Target sequence, a nucleotidyltransferase domain-containing protein from Thermosulfurimonas: MVAPREIQNVEDLREFLRRFVLGRRVRIYLFGSRARGDSTETSDVDLALEGPPEEVRRLLVELSEICEESCLPQKVDLVDLNLVEESFRQRVRKEGILWAP

Starting binder sequence, a nanobody (VHH): QVQLQESGGGLVQAGGSLRLSCAASGSFTKVYNWGWYRQAPGKQRELVAHSEDDGSTEYADSVKGRFTISRDNAKNTVYLQMNSLKPEDTAVYYCNAAIELKSGPSVFYWGQGTQVTVSS

Predicted complex (target, then binder):
Amino acid sequence: MVAPREIQNVEDLREFLRRFVLGRRVRIYLFGSRARGDSTETSDVDLALEGPPEEVRRLLVELSEICEESCLPQKVDLVDLNLVEESFRQRVRKEGILWAP
Amino acid sequence: QVQLQESGGGLVQAGGSLRLSCAASGSFTKVYNWGWYRQAPGKQRELVAHSEDDGSTEYADSVKGRFTISRDNAKNTVYLQMNSLKPEDTAVYYCNAAIELKSGPSVFYWGQGTQVTVSS
């Protein structure tokens, strides 16, 4: 698995995430300004995780730690789709970009 | 801007007790599911205790019977009562929560961490 310091940009993060969720029942969506196409280079990376509640909780902890140890200049916001209103969940599914798997 | 801030850490002798607090501040409407995690040097963060919005709780096996998670929703604060502390409990303790923003989704937040050191 790629060492966290090798994650230096948004594209590195996307590639890492595809491998990170292999064999797991979790999907990761990009949402927010980057998904809408109105972001800048410095915009946050908004990620939403969908899957069984305990597994999502565990992966959020793991991802948070990896992002903190990475060389990403952007802030990564992590959202548990089990803990949002249904309307927001549907918006992510409709407007988000599936990044992993 | 939303923040979580832990307090109550420190140095304590084995067998002693500490109470950790974590308060949410900033512009938000609701805090869901509080958690406490810890990280010892060279290890990954591990679950200590979790309190779901419906009142259910979960504890790591290593702390069951010794630690108690509780919450005060009016103060947007979660607590961790730690009794019968052991040197193995030495770690940085982090709180987390999913926090519903006033005009956005519930976003997952961590506190900055508070050091707990248990001497033998």
């Amino acid at each position: 698995m790629v060492a966290p310091r090798e994650i230096q940009n948004v594209e590195d993060l996307r590639e890492f995430l595809r491998r990170f969720v292999l064999g797991r029942r979790v999907r990761i969506y990009l949402f927010g300004s980057r998904a809408r196409g109105d972001s800048t280079e410095t915009s946050d990376v908004d990620l939403a995780l969908e899957g069984p509640p305990e597994e999502v909780r565990r992966l959020l902890v793991e991802l948070s730690e990896i992002c903190e140890e990475s060389c990403l200049p952007q802030k990564v916001d992590l959202v548990d789709l089990n803990l949002v209103e249904e309307s927001f969940r549907q918006r992510v599914r409709k407007e988000g970009i599936l990044w992993a798997p | 801007q939303v923040q979580l801030q832990e307090s109550g850490g420190g140095l304590v002798q084995a067998g002693g007790s500490l109470r950790l607090s974590c308060a949410a501040s900033g512009s938000f409407t609701k805090v869901y599911n509080w958690g406490w995690y810890r990280q010892a040097p060279g290890k990954q963060r591990e679950l200590v205790a979790h309190s779901e919005d419906d009142g259910s709780t979960e504890y790591a096996d290593s702390v069951k019977g010794r630690f108690t998670i509780s919450r005060d929703n009016a103060k947007n604060t979660v607590y961790l009562q730690m009794n019968s502390l052991k040197p193995e409990d030495t770690a940085v303790y982090y709180c987390n929560a999913a926090i519903e923003l006033k005009s956005g989704p519930s976003v997952f937040y961590w506190g900055q961490g508070t050091q707990v050191t248990v001497s033998s």

The site on the target combined helix, strand and loop. Arg57, Leu60, Val61, Ser64, Glu65 and Glu68 were helical, as were Leu83 and Phe88. Asp77, Leu78, Val79 and Asp80 ran along a strand, and Phe31, Lys75 and Val84 lay in loops. Residues are numbered sequentially along each chain, not by an antibody scheme.

Nothing was measured at the bench: all structures and effects on binding were model predictions. Each variant was made from the best design up to that point, called the parent, and compared with it. The first parent was the starting nanobody, which the model could not place on the target with confidence.

Replacing Ser106 with Asn, in the binder's CDR3, was predicted to make binding worse. The replacement exchanged a small hydroxyl side chain for a longer amide. Neither parent nor variant had a reliable placement, so no contact could explain the loss, and Ser106 stayed.

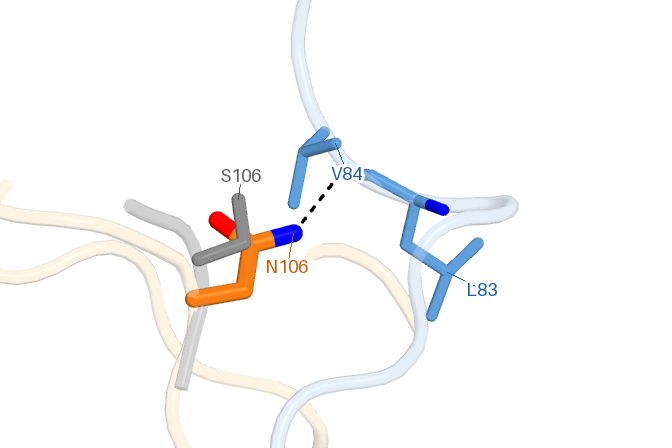
Ser106 to Asn with target Leu83 and Val84; in the close-ups the old side chain is gray, the new one orange and the target's residues blue. In every panel, a dashed line is a polar contact in that particular model; only those that persist from model to model count as bonds in the text.

A variant combining Tyr32 to Trp in CDR1, Glu58 to Leu in CDR2 and Pro105 to Thr in CDR3 was expected to be a weaker binder. It enlarged an aromatic ring, removed a negative charge and loosened the CDR3 backbone all at once. Its position on the target remained uncertain, and the loss could not be assigned to any one replacement.

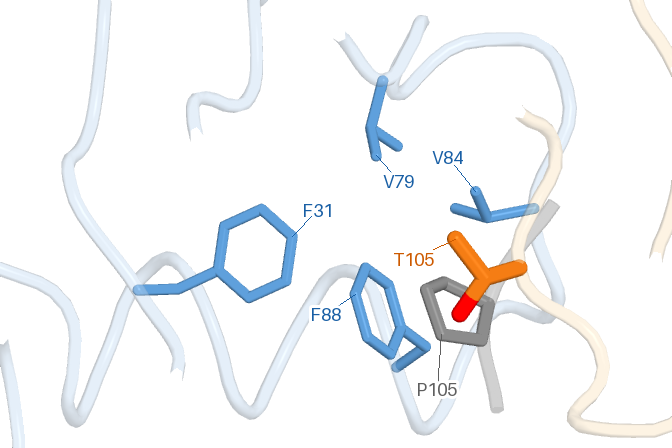
Pro105 to Thr, shown with target Phe31, Val79, Val84 and Phe88.

With His50 to Tyr in CDR2, plus Ser106 to Arg and Val107 to Leu in CDR3, computed binding went down. All three side chains grew, and one gained a positive charge. There was again no dependable complex from which to read a cause, and the set was dropped.

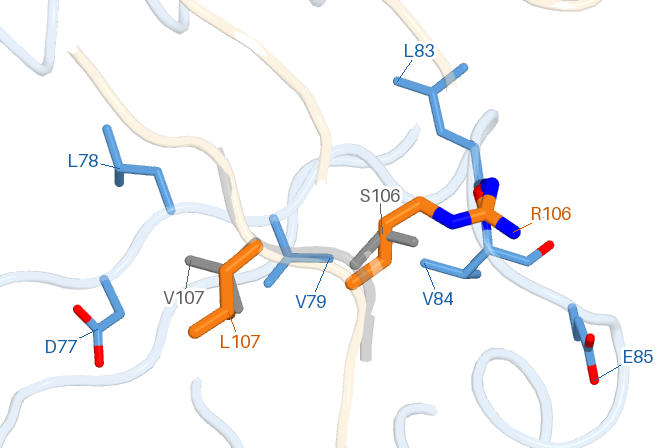
Ser106 to Arg and Val107 to Leu, with target Asp77, Leu78, Val79, Leu83, Val84 and Glu85.

Three CDR3 replacements, Asn96 to Ile, Pro105 to Leu and Phe108 to Tyr, were together expected to reduce affinity. Two added aliphatic bulk, and the third put a hydroxyl on an aromatic ring. The added hydrophobic surface did not settle the nanobody into a defined position, and the starting design remained the parent.

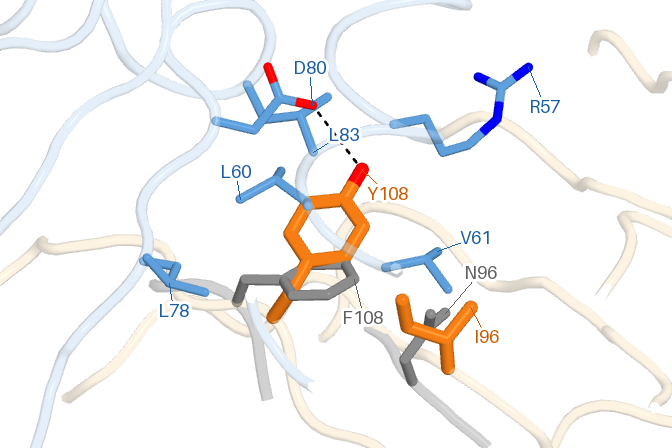
Phe108 to Tyr and Asn96 to Ile, with target Arg57, Leu60, Val61, Leu78, Asp80 and Leu83.

Phe108 to Ile, alone in CDR3, was predicted to bind better. The model now placed the nanobody with confidence. Ile108 rested against target Leu60, and its backbone formed a hydrogen bond with the backbone of target Leu78. An aliphatic side chain suits a leucine neighbour, and the main-chain bond plausibly aligned CDR3 with the target's strand. Without a reliable view of the original Phe, however, it was unclear why Ile did better in this background. This variant became the parent.

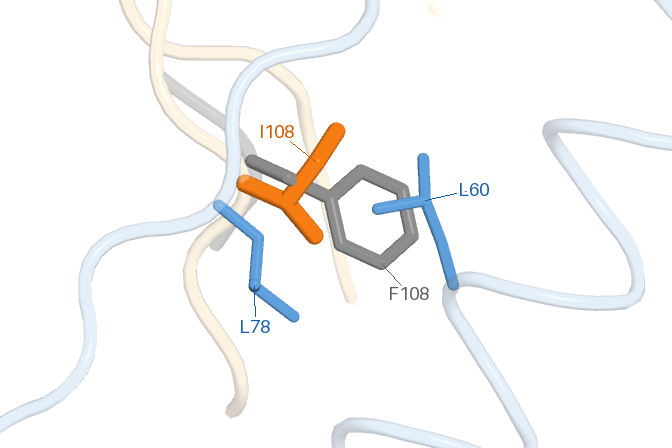
Phe108 to Ile, with target Leu60 and Leu78.

On changing Asn33 to Asp in CDR1, the modelled interface deteriorated sharply. Asn33 had lain against target Leu83, whereas the variant could no longer be placed reliably. Asn and Asp are almost the same shape, so the likely cost was bringing a charged group, which needs water around it, next to a hydrophobic side chain.

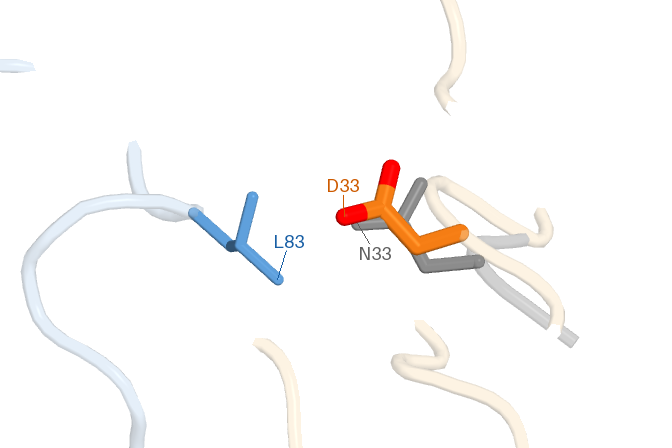
Asn33 to Asp, with target Leu83.

Ala98 to Asp in CDR3 was expected to give a much weaker binder. The alanine had only grazed target Leu83, and with Asp the model lost confidence in the complex. A carboxylate may have been hard to accommodate near target Leu83 and Asp80 as this parent's loop was arranged, though no contacts were available to confirm that.

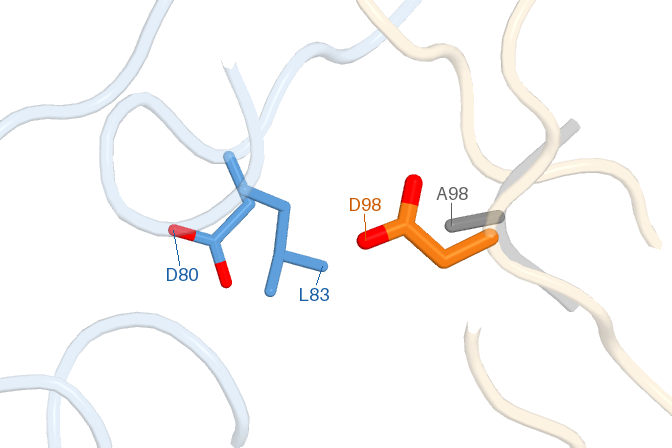
Ala98 to Asp, laid onto the earlier design's pose, with target Asp80 and Leu83.

Computed binding fell steeply when Tyr32 to Met and Asn33 to Phe in CDR1 were combined with Ile108 to Trp in CDR3. In the parent, Tyr32 hydrogen-bonded to the backbone of target Leu83, Asn33 leaned on that same residue, and Ile108 engaged target Leu60 and Leu78. The variant had no trustworthy placement. Loss of the tyrosine hydroxyl or crowding by either new ring could have been responsible, but their effects were not separated.

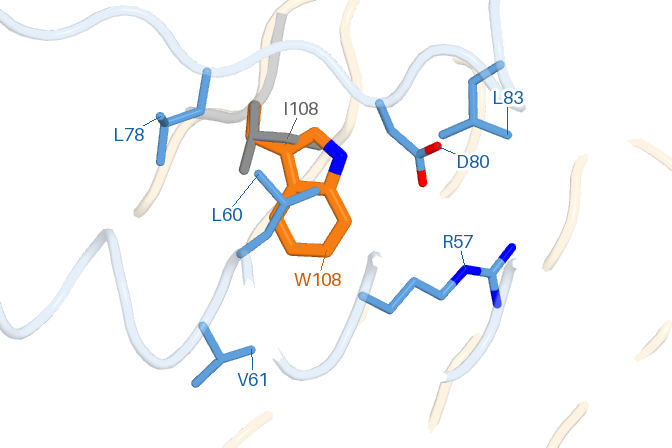
Ile108 to Trp, with target Arg57, Leu60, Val61, Leu78, Asp80 and Leu83.

The CDR3 variant Pro105 to Glu was predicted to bind far worse. The proline ring had nestled against target Phe31, Val79 and Phe88, a wholly hydrophobic group, and no dependable complex remained without it. Glu probably suffered both from offering a charge to a nonpolar patch and from giving up proline's restraint on the backbone.

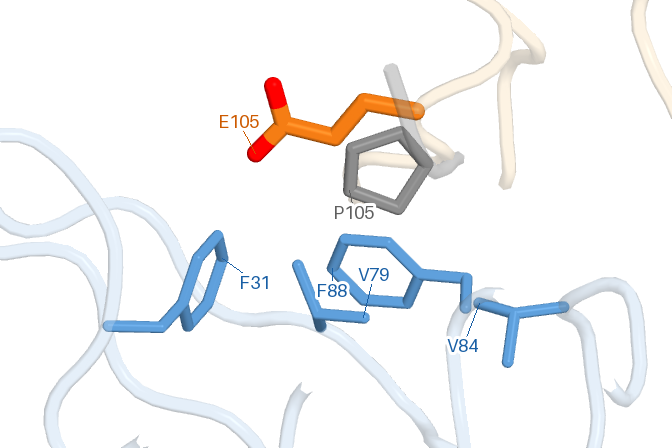
Pro105 to Glu, laid onto the earlier design's pose, with target Phe31, Val79, Val84 and Phe88.

Ser106 to Glu, one residue along, was expected to reduce affinity greatly. The serine had made a hydrogen bond to the backbone of target Leu83, and the variant's position was uncertain. A long, charged side chain presumably fitted poorly where a compact one had approached the target's main chain.

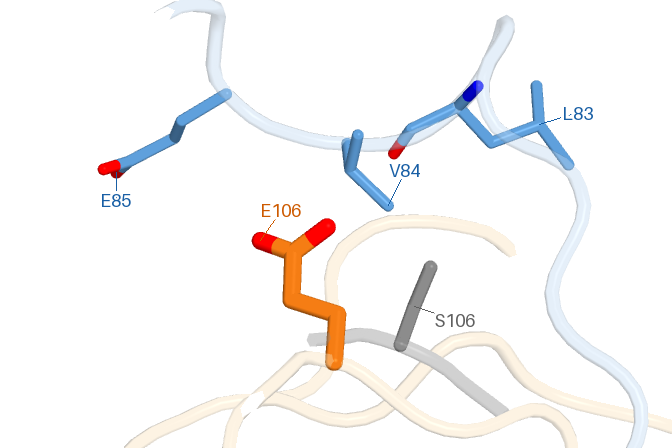
Ser106 to Glu, with target Leu83, Val84 and Glu85.

With Ser106 to Pro, the modelled interface improved greatly. The hydrogen bond to target Leu83 disappeared, and the proline made only glancing contact with target Leu78, Val79 and Val84. A backbone hydrogen bond between binder Arg45 and target Glu65 was lost as well, so the contacts alone did not explain the gain. One reading is that consecutive prolines at 105 and 106 held CDR3 in a shape suited to the site while presenting a compact, nonpolar surface. That would also fit the losses with the more flexible, polar Asn and Glu, and with the combination containing Arg. The design carrying Pro106 and Ile108 became the parent.

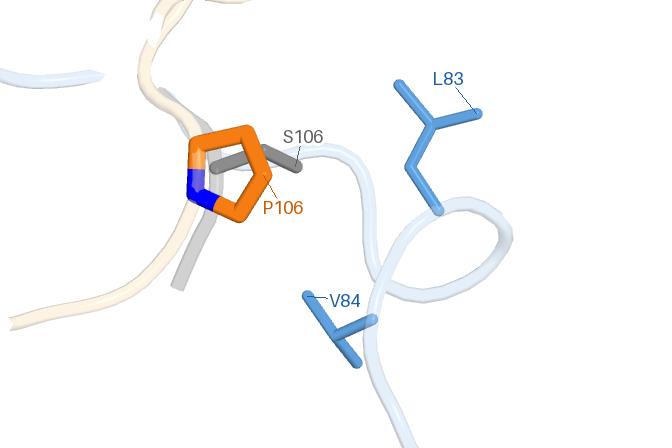
Ser106 to Pro, with target Leu83 and Val84.

A variant with Asp53 to Ser in CDR2, and Ala98 to Asp and Ile108 to Phe in CDR3, was expected to be a stronger binder. Position 53 had no persistent contact with the target before or after. Asp98 sat against target Leu83, which Ala had only brushed. The restored Phe108 kept the backbone hydrogen bond to target Leu78, while its packing shifted from target Leu60 and Leu78 to Leu60, Val61 and Ser64. Elsewhere, binder Arg45 stopped touching target Val61.

Fuller contact with Leu83 and a ring spread across the helix may both have helped, but no single replacement could be credited. Asp98 alone had been very unfavorable earlier, and Ile had beaten Phe at 108, which suggests that these preferences depended on the surrounding sequence, perhaps on Pro106. All three replacements were carried into the new parent.

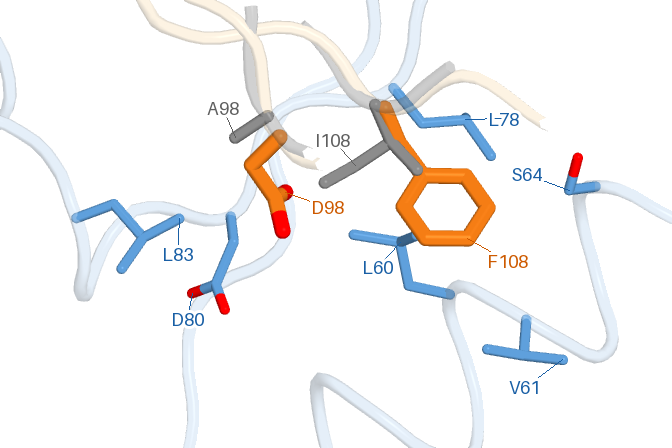
Ile108 to Phe and Ala98 to Asp, with target Leu60, Val61, Ser64, Leu78, Asp80 and Leu83.

Asn33 to Asp was tried on this parent too, and computed binding dropped a long way. Asp33 still lay against target Leu83, as Asn had, but the salt bridge between binder Arg45 and target Glu68 was lost. Large losses in two backgrounds suggested that position 33 tolerated a negative charge poorly even when its local contact survived.

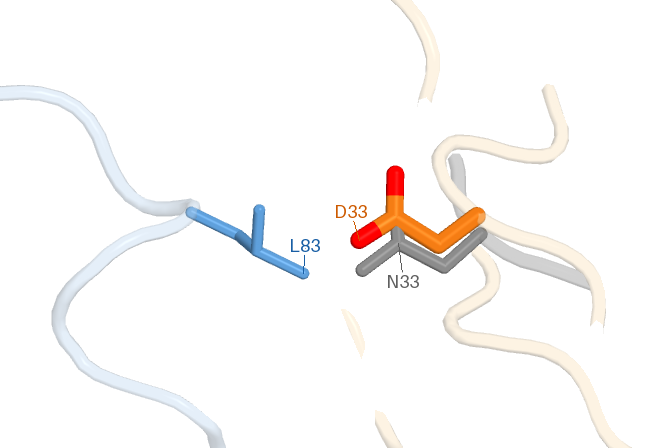
Asn33 to Asp, shown with target Leu83.

Changing Asp98 to Leu in CDR3 gave a variant predicted to bind much worse. Asp98 had been in contact with target Leu83, and although leucine might seem a natural partner for that residue, the model could no longer position the nanobody with confidence. The larger side chain may simply not have fitted.

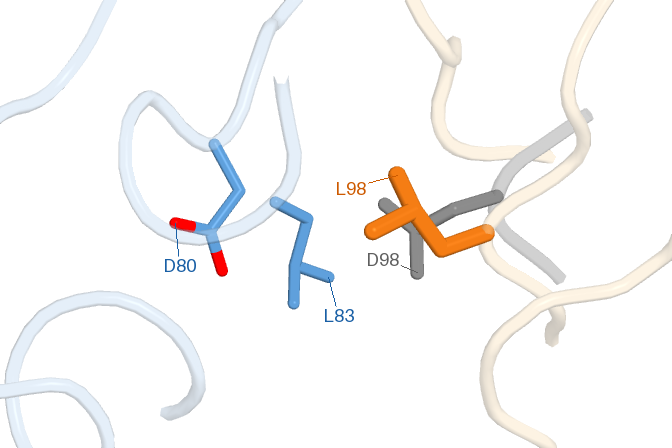
Asp98 to Leu, with target Asp80 and Leu83.

Val107 to Thr in CDR3 caused the modelled interface to deteriorate severely. The valine had rested on target Asp77, and the variant lacked a reliable placement. Thr has nearly the same shape, with a hydroxyl in place of one methyl, so this position appeared to need nonpolar character even though its neighbour on the target was acidic.

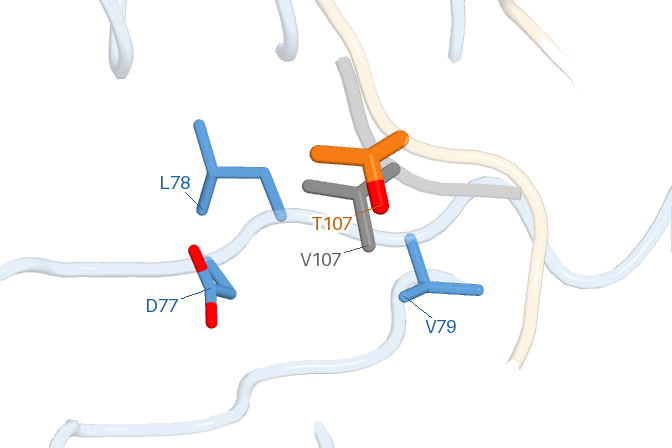
Val107 to Thr, with target Asp77, Leu78 and Val79.

Asn96 to Asp, at the base of CDR3, was expected to reduce affinity substantially. Asn96 had no lasting contact with the target, yet the complex became uncertain once it was replaced. Direct contacts did not explain this. The new charge might have disturbed the support of the loop or been unwelcome near a site with several acidic residues.

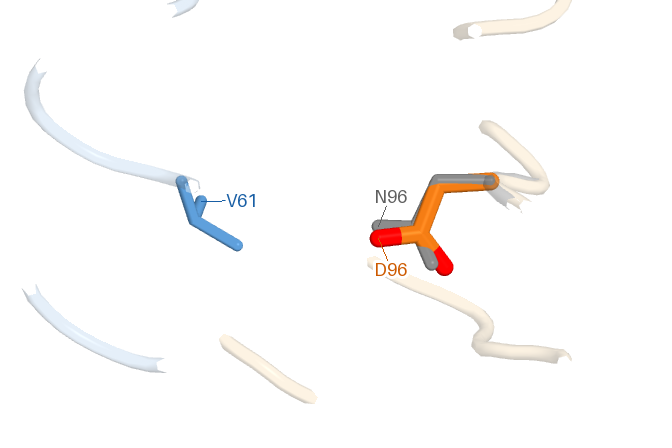
Asn96 to Asp, laid onto the earlier design's pose, with target Val61.

The CDR3 replacement Asp98 to Glu was expected to yield a far weaker binder. Glu kept the contact with target Leu83, but its extra methylene brought the carboxylate close to target Asp80, where the like charges probably repelled. Taken with the Leu variant, this pointed to a need for a short side chain at 98.

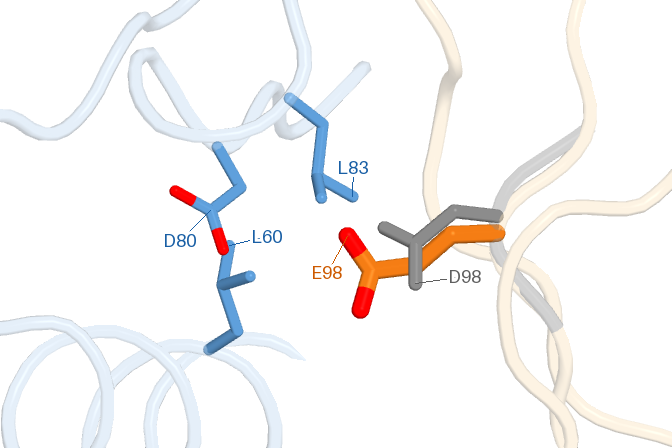
Asp98 to Glu, with target Leu60, Asp80 and Leu83.

With Pro105 to Gly in CDR3, computed binding went down sharply. The proline's packing against target Phe31, Val79 and Phe88 gave way to faint contact with Val84 and Phe88. Glycine adds neither charge nor bulk, so the loss suggested that the ring itself mattered, for its nonpolar surface, its stiffness or both. Every other variant that removed Pro105 had also fallen below its parent.

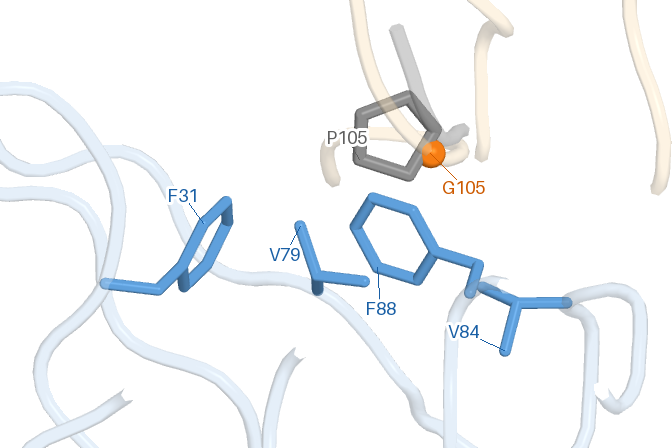
Pro105 to Gly, with target Phe31, Val79, Val84 and Phe88.

The best design overall differed from the start by Asp53 to Ser, Ala98 to Asp and Ser106 to Pro, position 108 having returned to Phe. It was predicted to bind far better than the starting nanobody, and its interface was modelled with confidence.

Final binder sequence: QVQLQESGGGLVQAGGSLRLSCAASGSFTKVYNWGWYRQAPGKQRELVAHSESDGSTEYADSVKGRFTISRDNAKNTVYLQMNSLKPEDTAVYYCNADIELKSGPPVFYWGQGTQVTVSS

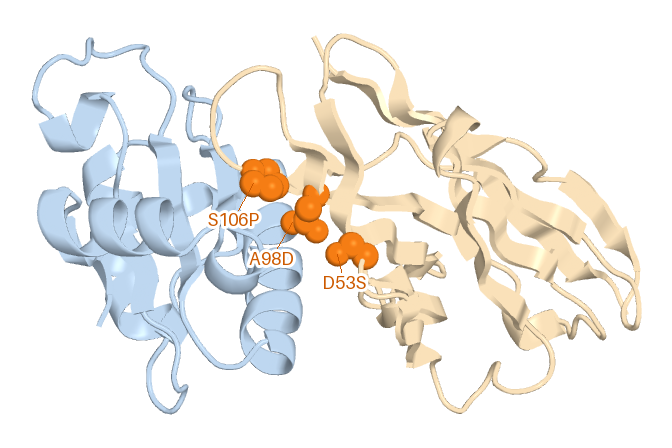
The whole final complex, with the target pale blue, the binder pale orange and the side chains that differ from the start as orange spheres.

The predictions favored a binder whose CDR3 carried a largely nonpolar, probably stiff segment along the target's strand. That meant Pro105 against target Phe31, Val79 and Phe88, a second proline at 106, and Val107 against target Asp77. Position 108 called for a hydrophobic side chain on target Leu60 and a backbone hydrogen bond to target Leu78, with Ile or Phe serving according to the background. Beside target Leu83, the preferred residues were a neutral Asn at 33 and a short side chain at 98, where Asp was favored only together with Ser53 and Phe108 in the Pro106 background.

The rest of the modelled interface lay on the target's helical surface: binder His50 met target Arg57, and in the framework Tyr37 met target Val61, Trp110 covered target Val61 and hydrogen-bonded to Ser64, and Arg45 formed salt bridges with target Glu65 and Glu68. None of these was varied alone, so the case for their aromatic and basic side chains rested on contacts. The predictions argued against acidic residues at binder positions 33, 96, 105 and 106, a hydroxyl at 107, longer side chains such as Leu or Glu at 98, and giving up the proline at 105.